A phenylalanine juts from a helix of the Aeromonas replication protein, with leucines nearby and a loop alongside. This patch is the target of a 64-residue minibinder. The structures and binding effects described here are plausible estimates from a structure prediction model, and none has been measured.

Target sequence: MTRFCEDYTEWKAATFIYYDEMARELKRQDIVRLKDRLRKQLDRAGVKDIVIGFFEVDYQSEYQRWMPHFHLLVRCKDSHSPQWERLRKVFANQSPPINVNVRKRRPVLFQKFKDPLQQIAYICKFMWQRVEARYNEEGNRLTKKYRLSNGKFVDSLLMLDSLKLADLEFMYEVRQYGATLQESVRGKR

Starting binder: MDLEKLAKLLDFLKKHQKDLVYMQIENNALKFDSFREFHDAVEEFMIKKGYSEKEKEEFQELLE

The binder's second and third helices face the target's Phe153, Leu157 and Leu160, and the second also runs beside the loop from Lys125 to Trp128. Each candidate is made from the best design so far and compared with it. All edits are in the binder, and residues numbered above 64 belong to the target.

## Candidate 1

What does Leu20Tyr + Met23Thr do in the second helix?

The pair is predicted to be deleterious. Leu20 lies among Phe126, Leu160, Leu163 and Leu168. Tyrosine adds a hydrogen bond to the Leu165 backbone but loses Phe126 and Leu163, while the short Thr23 only grazes Phe126. Poorer cover of that ring may explain the result.

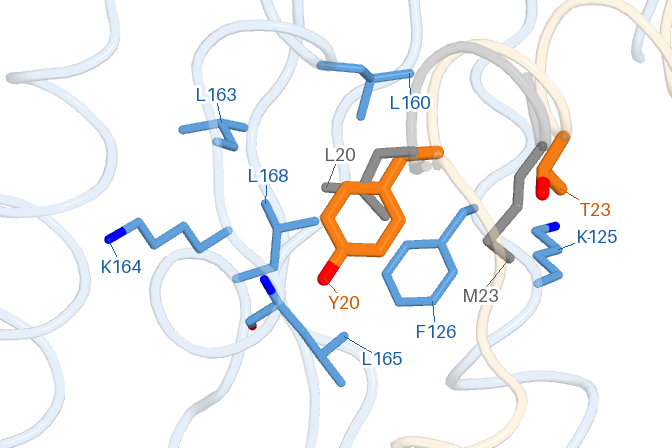
Leu20Tyr + Met23Thr near Phe126 and Leu160, with old side chains gray, new ones orange and target residues blue. In every panel, a dashed line is a polar contact in that particular model; the text goes by what most predictions agree on, which may be fewer bonds.

## Candidate 2

How does Lys18Ser + Lys31Glu fare?

It is predicted to be beneficial, and both edits are kept. The loop residue Lys18 has no steady contact, whereas serine brushes Leu160 and Asp161. Lys31 lies against Met127 and Arg147, and glutamate retains only Met127. Removing a positive charge beside Arg147 may help, but neither edit is tested alone. The binder also shifts, bringing Asn28 onto Met127 and loosening its own N-terminal contacts.

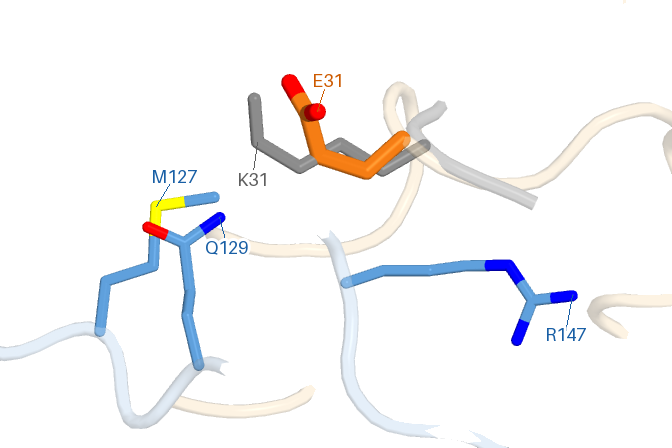
Lys31Glu beside Met127, Gln129 and Arg147.

## Candidate 3

What follows from Gln24Glu, midway along the second helix?

The edit is predicted to be neutral and is not kept. Glutamate preserves glutamine's hydrogen bonds to Ser156 and the Trp128 backbone, though it stops packing against Trp128 and Phe153. Similar length and hydrogen bonding seem to suffice.

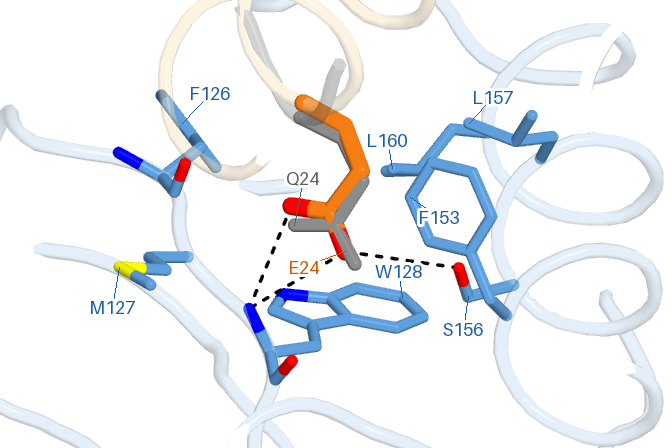
Gln24Glu among Trp128, Phe153 and Ser156.

## Candidate 4

And Gln24Leu + Phe45Asn?

The prediction is strongly deleterious, with no reliable placement of the binder. Leucine's side chain cannot form the hydrogen bonds of Gln24, and asparagine replaces a third-helix ring that covers Leu157 and Leu158. Either loss could be responsible.

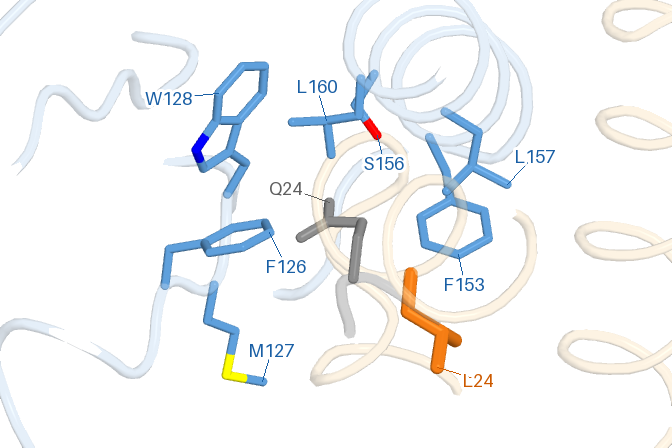
Gln24Leu laid onto the earlier design's pose, near Trp128 and Ser156.

## Candidate 5

What comes of Ile25Leu + Glu44Met, one edit in each facing helix?

This pair is predicted to be beneficial and is carried forward. Ile25 touches Leu157, and leucine reaches Phe153 as well. Met44 retains glutamate's contact with Val154 and adds Asn150. Both plausibly improve the cover of this largely nonpolar helix, though their shares are unknown.

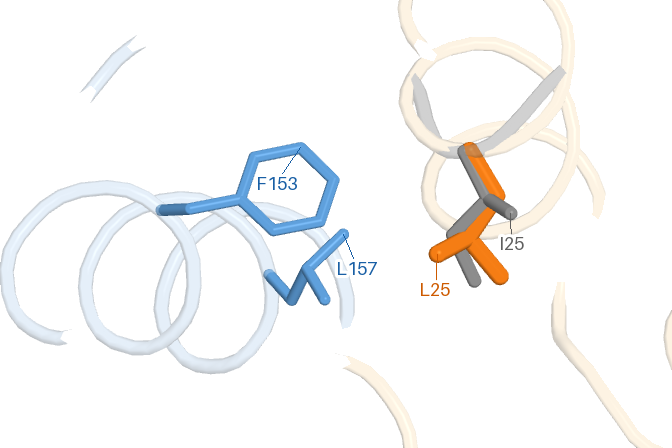
Ile25Leu beside Phe153 and Leu157.

## Candidate 6

How does the design respond to Leu25Gly + Ala41Ser?

A strongly deleterious effect is predicted, and the binder's position becomes uncertain. Both original residues touch Phe153. Glycine removes a side chain and tends to destabilize helices, while serine puts a polar group by the ring, so packing and folding may both suffer.

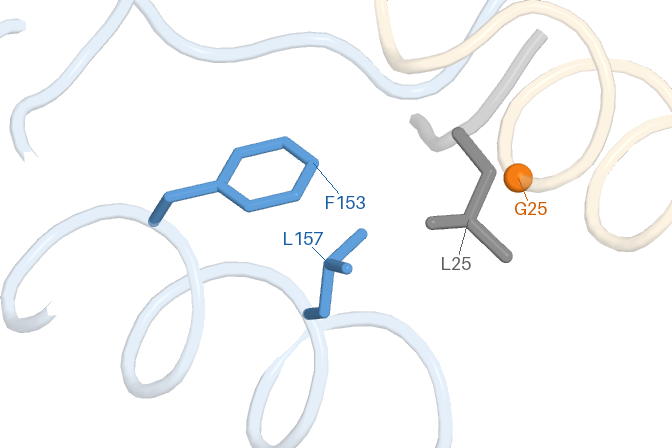
Leu25Gly beside Phe153 and Leu157.

## Candidate 7

What about Ser18Asp, in the loop before the second helix?

It is predicted to be deleterious. Serine's light contacts with Leu160 and Asp161 disappear, and Met44 loses Asn150. Repulsion between the new carboxylate and Asp161 is a possible cause.

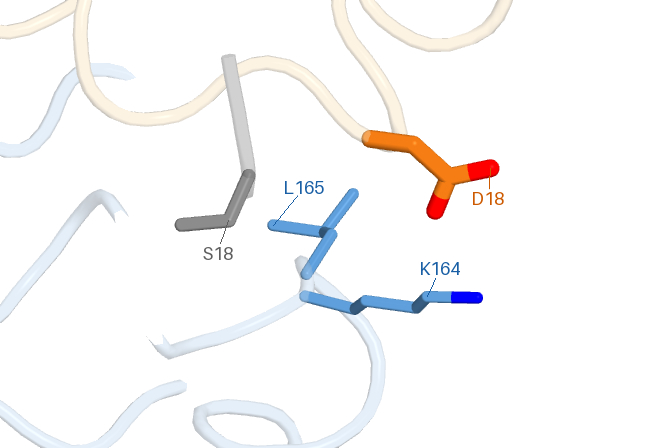
Ser18Asp near Lys164 and Leu165, with the old binder laid onto the new pose.

## Candidate 8

What is the effect of Phe32Ser + Phe38Leu?

Together they are predicted to be strongly deleterious. Phe32, in a loop, rests against Arg147 and Phe153, and Phe38 meets Phe153 from the third helix. Ser32 now only skims Arg147, Leu38 hardly reaches Phe153, and the binder shifts. The smaller side chains probably leave the target's ring poorly enclosed.

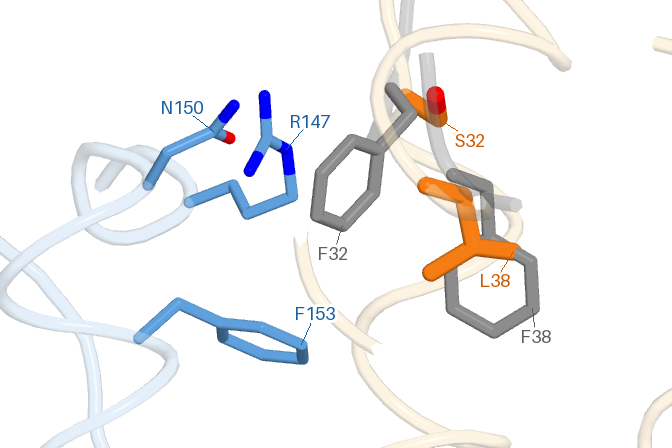
Phe32Ser + Phe38Leu near Arg147, Asn150 and Phe153.

## Candidate 9

Where does Glu31Arg + Glu37Val lead?

The predicted effect is strongly deleterious. Arg31 still touches Met127, and Val37, in the third helix, grazes Arg147 as glutamate does. These similar contacts explain little. Charge may matter more, since the edits remove two acids near Arg147 and add a positive group.

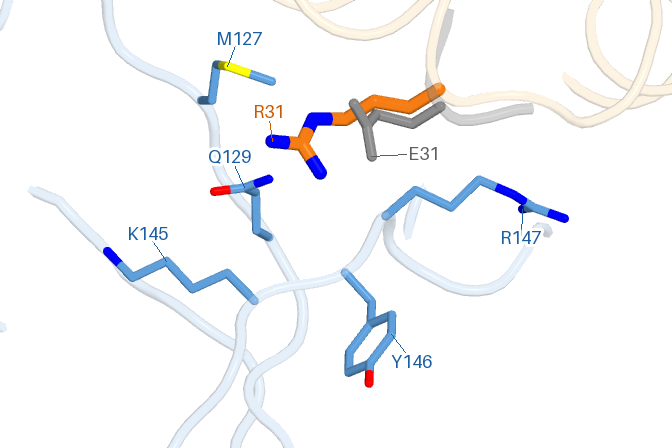
Glu31Arg near Met127 and Arg147.

## Candidate 10

How does Met23Val + Asn27Tyr play out along the target's loop?

It is predicted to be strongly deleterious. Val23 scarcely reaches Phe126, and Tyr27 lacks asparagine's hydrogen bond to the Phe126 backbone. Asn28 and Glu31 also lose Met127, suggesting a looser fit along the loop.

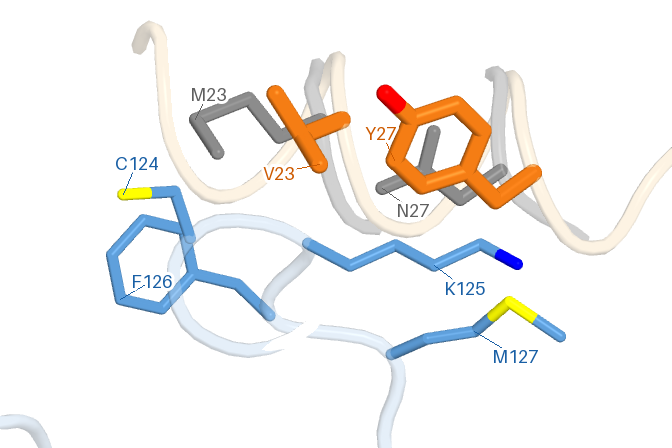
Met23Val + Asn27Tyr beside Lys125, Phe126 and Met127.

## Candidate 11

What happens with Leu20Tyr + Glu31Val?

This combination is predicted to be strongly deleterious. Tyr20 again bonds to the Leu165 backbone, this time keeping Phe126 but losing Leu163 and Lys164. Val31 touches Met127 and Arg147 but offers no negative charge. Either an awkward ring or the missing acid could be at fault.

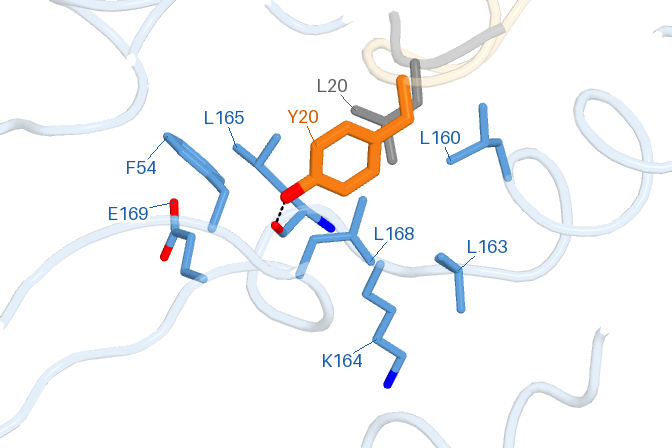
Leu20Tyr among Leu160, Leu163, Leu165 and Leu168.

## Candidate 12

How does Ser18Glu + Asn28Asp compare?

The pair is predicted to be strongly deleterious, and no dependable binding arrangement emerges. Asn28 sits against Met127 and Phe153, where burying a charge could be costly. Glu18 may also repel Asp161, as suspected for aspartate there.

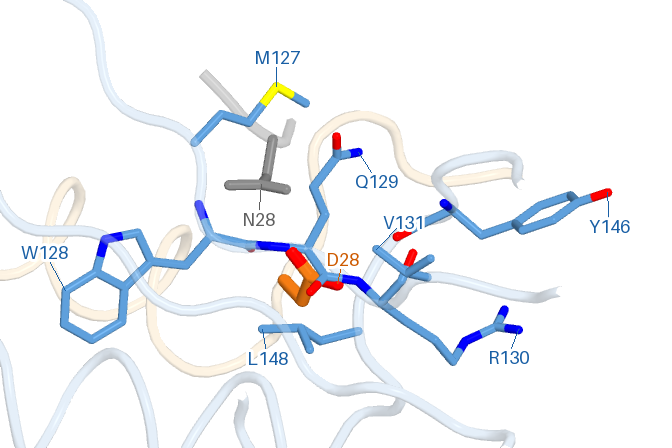
Asn28Asp laid onto the earlier design's pose, near Met127 and Trp128.

## Candidate 13

What does Val21Phe + Lys48Asn bring?

A deleterious effect is predicted. Val21 touches Leu160 and Asp161, and phenylalanine trades Leu160 for Leu157. In the third helix, Asn48 keeps lysine's contact with Leu158 and adds Val154. Ser18 gains hydrogen bonds, but Lys49 loses Asp161. These mixed changes give no clear cause.

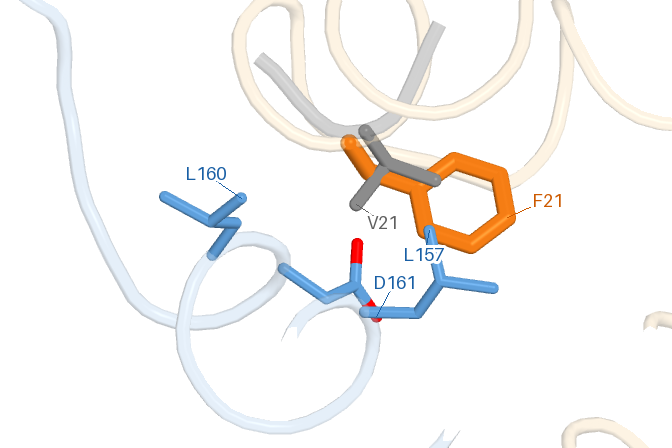
Val21Phe beside Leu157, Leu160 and Asp161.

## Candidate 14

And Val21Thr on its own?

The prediction is neutral, so valine stays. Threonine exchanges Leu160 for Leu157 and hydrogen-bonds to the Asp161 backbone. It is about the size of valine, and the new bond may offset the cost of its polarity.

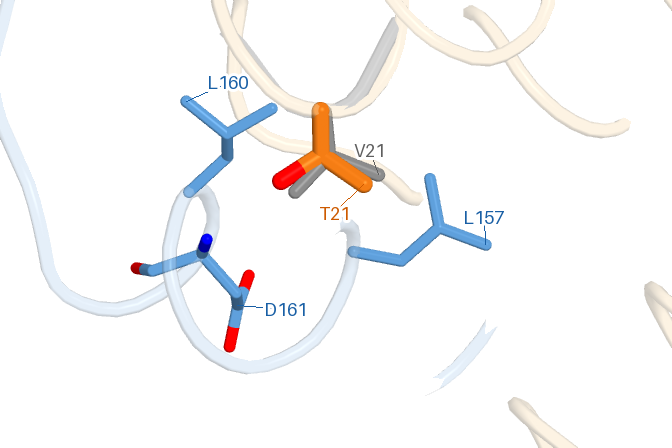
Val21Thr beside Leu157, Leu160 and Asp161.

## Candidate 15

What results from Leu20Glu + Gln24Arg?

The edits are predicted to be strongly deleterious. Glu20 bonds to the Leu165 backbone but abandons Phe126, Leu160, Leu163 and Leu168. Arg24 still bonds to Trp128 and Ser156 and also takes up the Phe126 backbone, which Asn27 loses. Placing charges in these hydrophobic surroundings probably outweighs the added bonds.

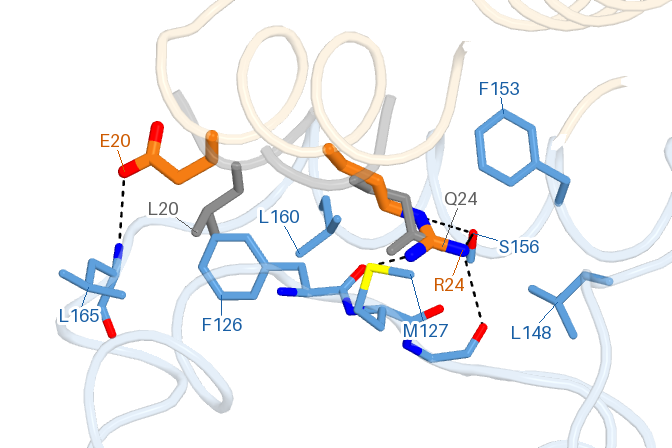
Leu20Glu + Gln24Arg near Phe126, Trp128, Ser156 and Leu160.

## Candidate 16

What difference does Asn27Ser make?

It is predicted to be neutral, and asparagine remains. Serine loses Lys125 but preserves the Met127 contact and the hydrogen bond to the Phe126 backbone. A small donor seems sufficient here.

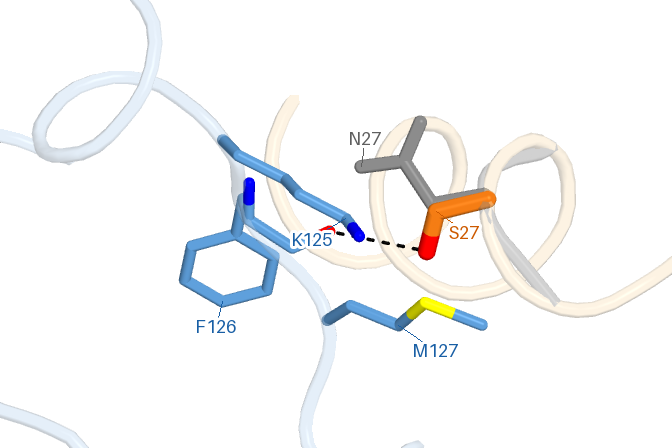
Asn27Ser beside Lys125, Phe126 and Met127.

## Candidate 17

What about Tyr51Met, in the loop after the third helix?

The edit is predicted to be beneficial and is adopted. Neither side chain touches the target steadily. Glu31 gains contact with Arg147, but it also does so with the neutral Gln24Glu and Asn27Ser, so the contacts leave this result unexplained.

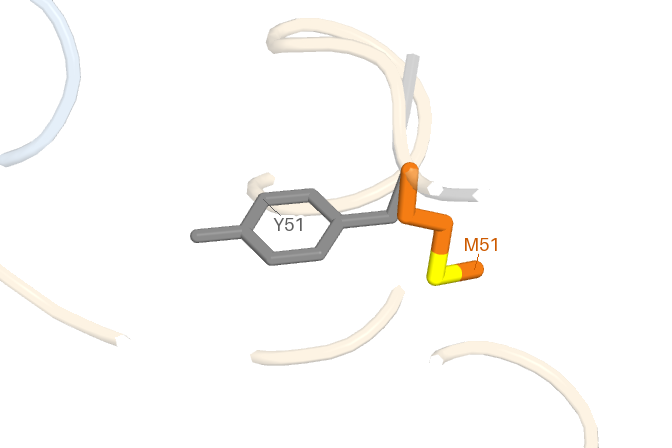
Tyr51Met, with no target residue close enough to be drawn.

## Candidate 18

How does Leu20Asp + Gln24Ser turn out?

The pair is predicted to be deleterious. Of leucine's partners, Asp20 retains only Leu160. Ser24 bonds to the Phe126 backbone instead of Trp128 and Ser156, and Asn27 switches its bond to Lys125. Both new side chains appear too short to fill their sites.

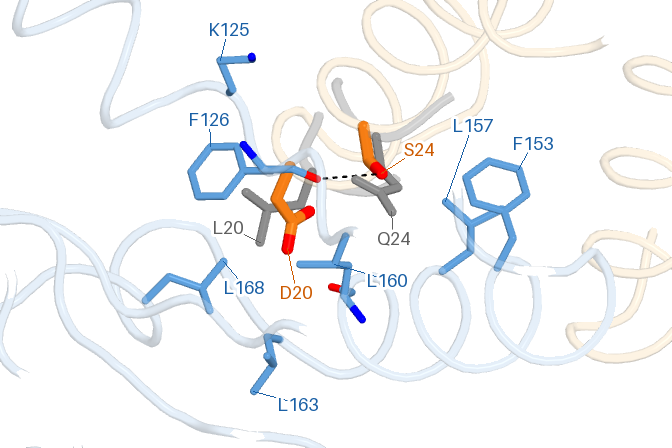
Leu20Asp + Gln24Ser near Phe126, Phe153 and Leu160.

## What the target wants

The best design overall is candidate 17, carrying Lys18Ser + Ile25Leu + Lys31Glu + Glu44Met + Tyr51Met. It is predicted to bind far better than the start, with a confidently modelled interface.

Final binder: MDLEKLAKLLDFLKKHQSDLVYMQLENNALEFDSFREFHDAVEMFMIKKGMSEKEKEEFQELLE

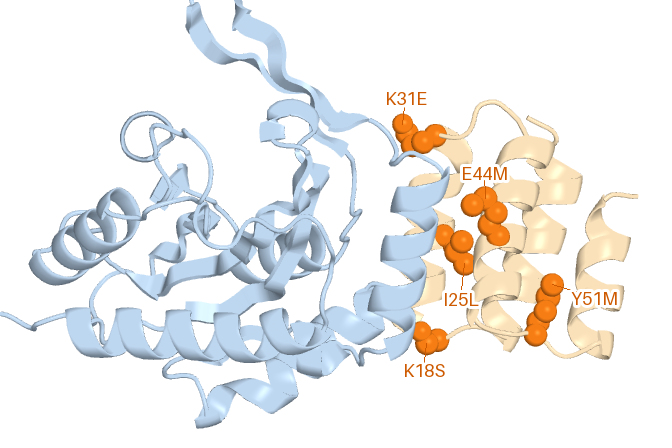
The final complex, with the target pale blue, the binder pale orange and side chains that differ from the start as orange spheres.

The predictions favor nonpolar cover of the target's helix: Leu25, Phe32, Phe38 and Ala41 around Phe153, with Met44 and Phe45 over Val154, Leu157 and Leu158. They also favor leucine at position 20 in the hydrophobic cluster around Leu160, and methionine at 23 against Phe126. Most of these preferences rest on paired edits, so individual contributions remain uncertain.

Polar positions seem to need the right reach. Glutamine or glutamate at 24 bridges Ser156 and the Trp128 backbone, and asparagine or serine at 27 bonds to the Phe126 backbone. Valine or threonine suits 21, and methionine is favored over tyrosine at 51 for reasons that are unclear. In the best model, Glu31 lies by Arg147 and Lys49 forms a salt bridge with Asp161.

The predictions argue against acids at 18 or 28, tyrosine or an acid at 20, loss of the negative charge near Arg147, and smaller side chains around Phe153 and Phe126.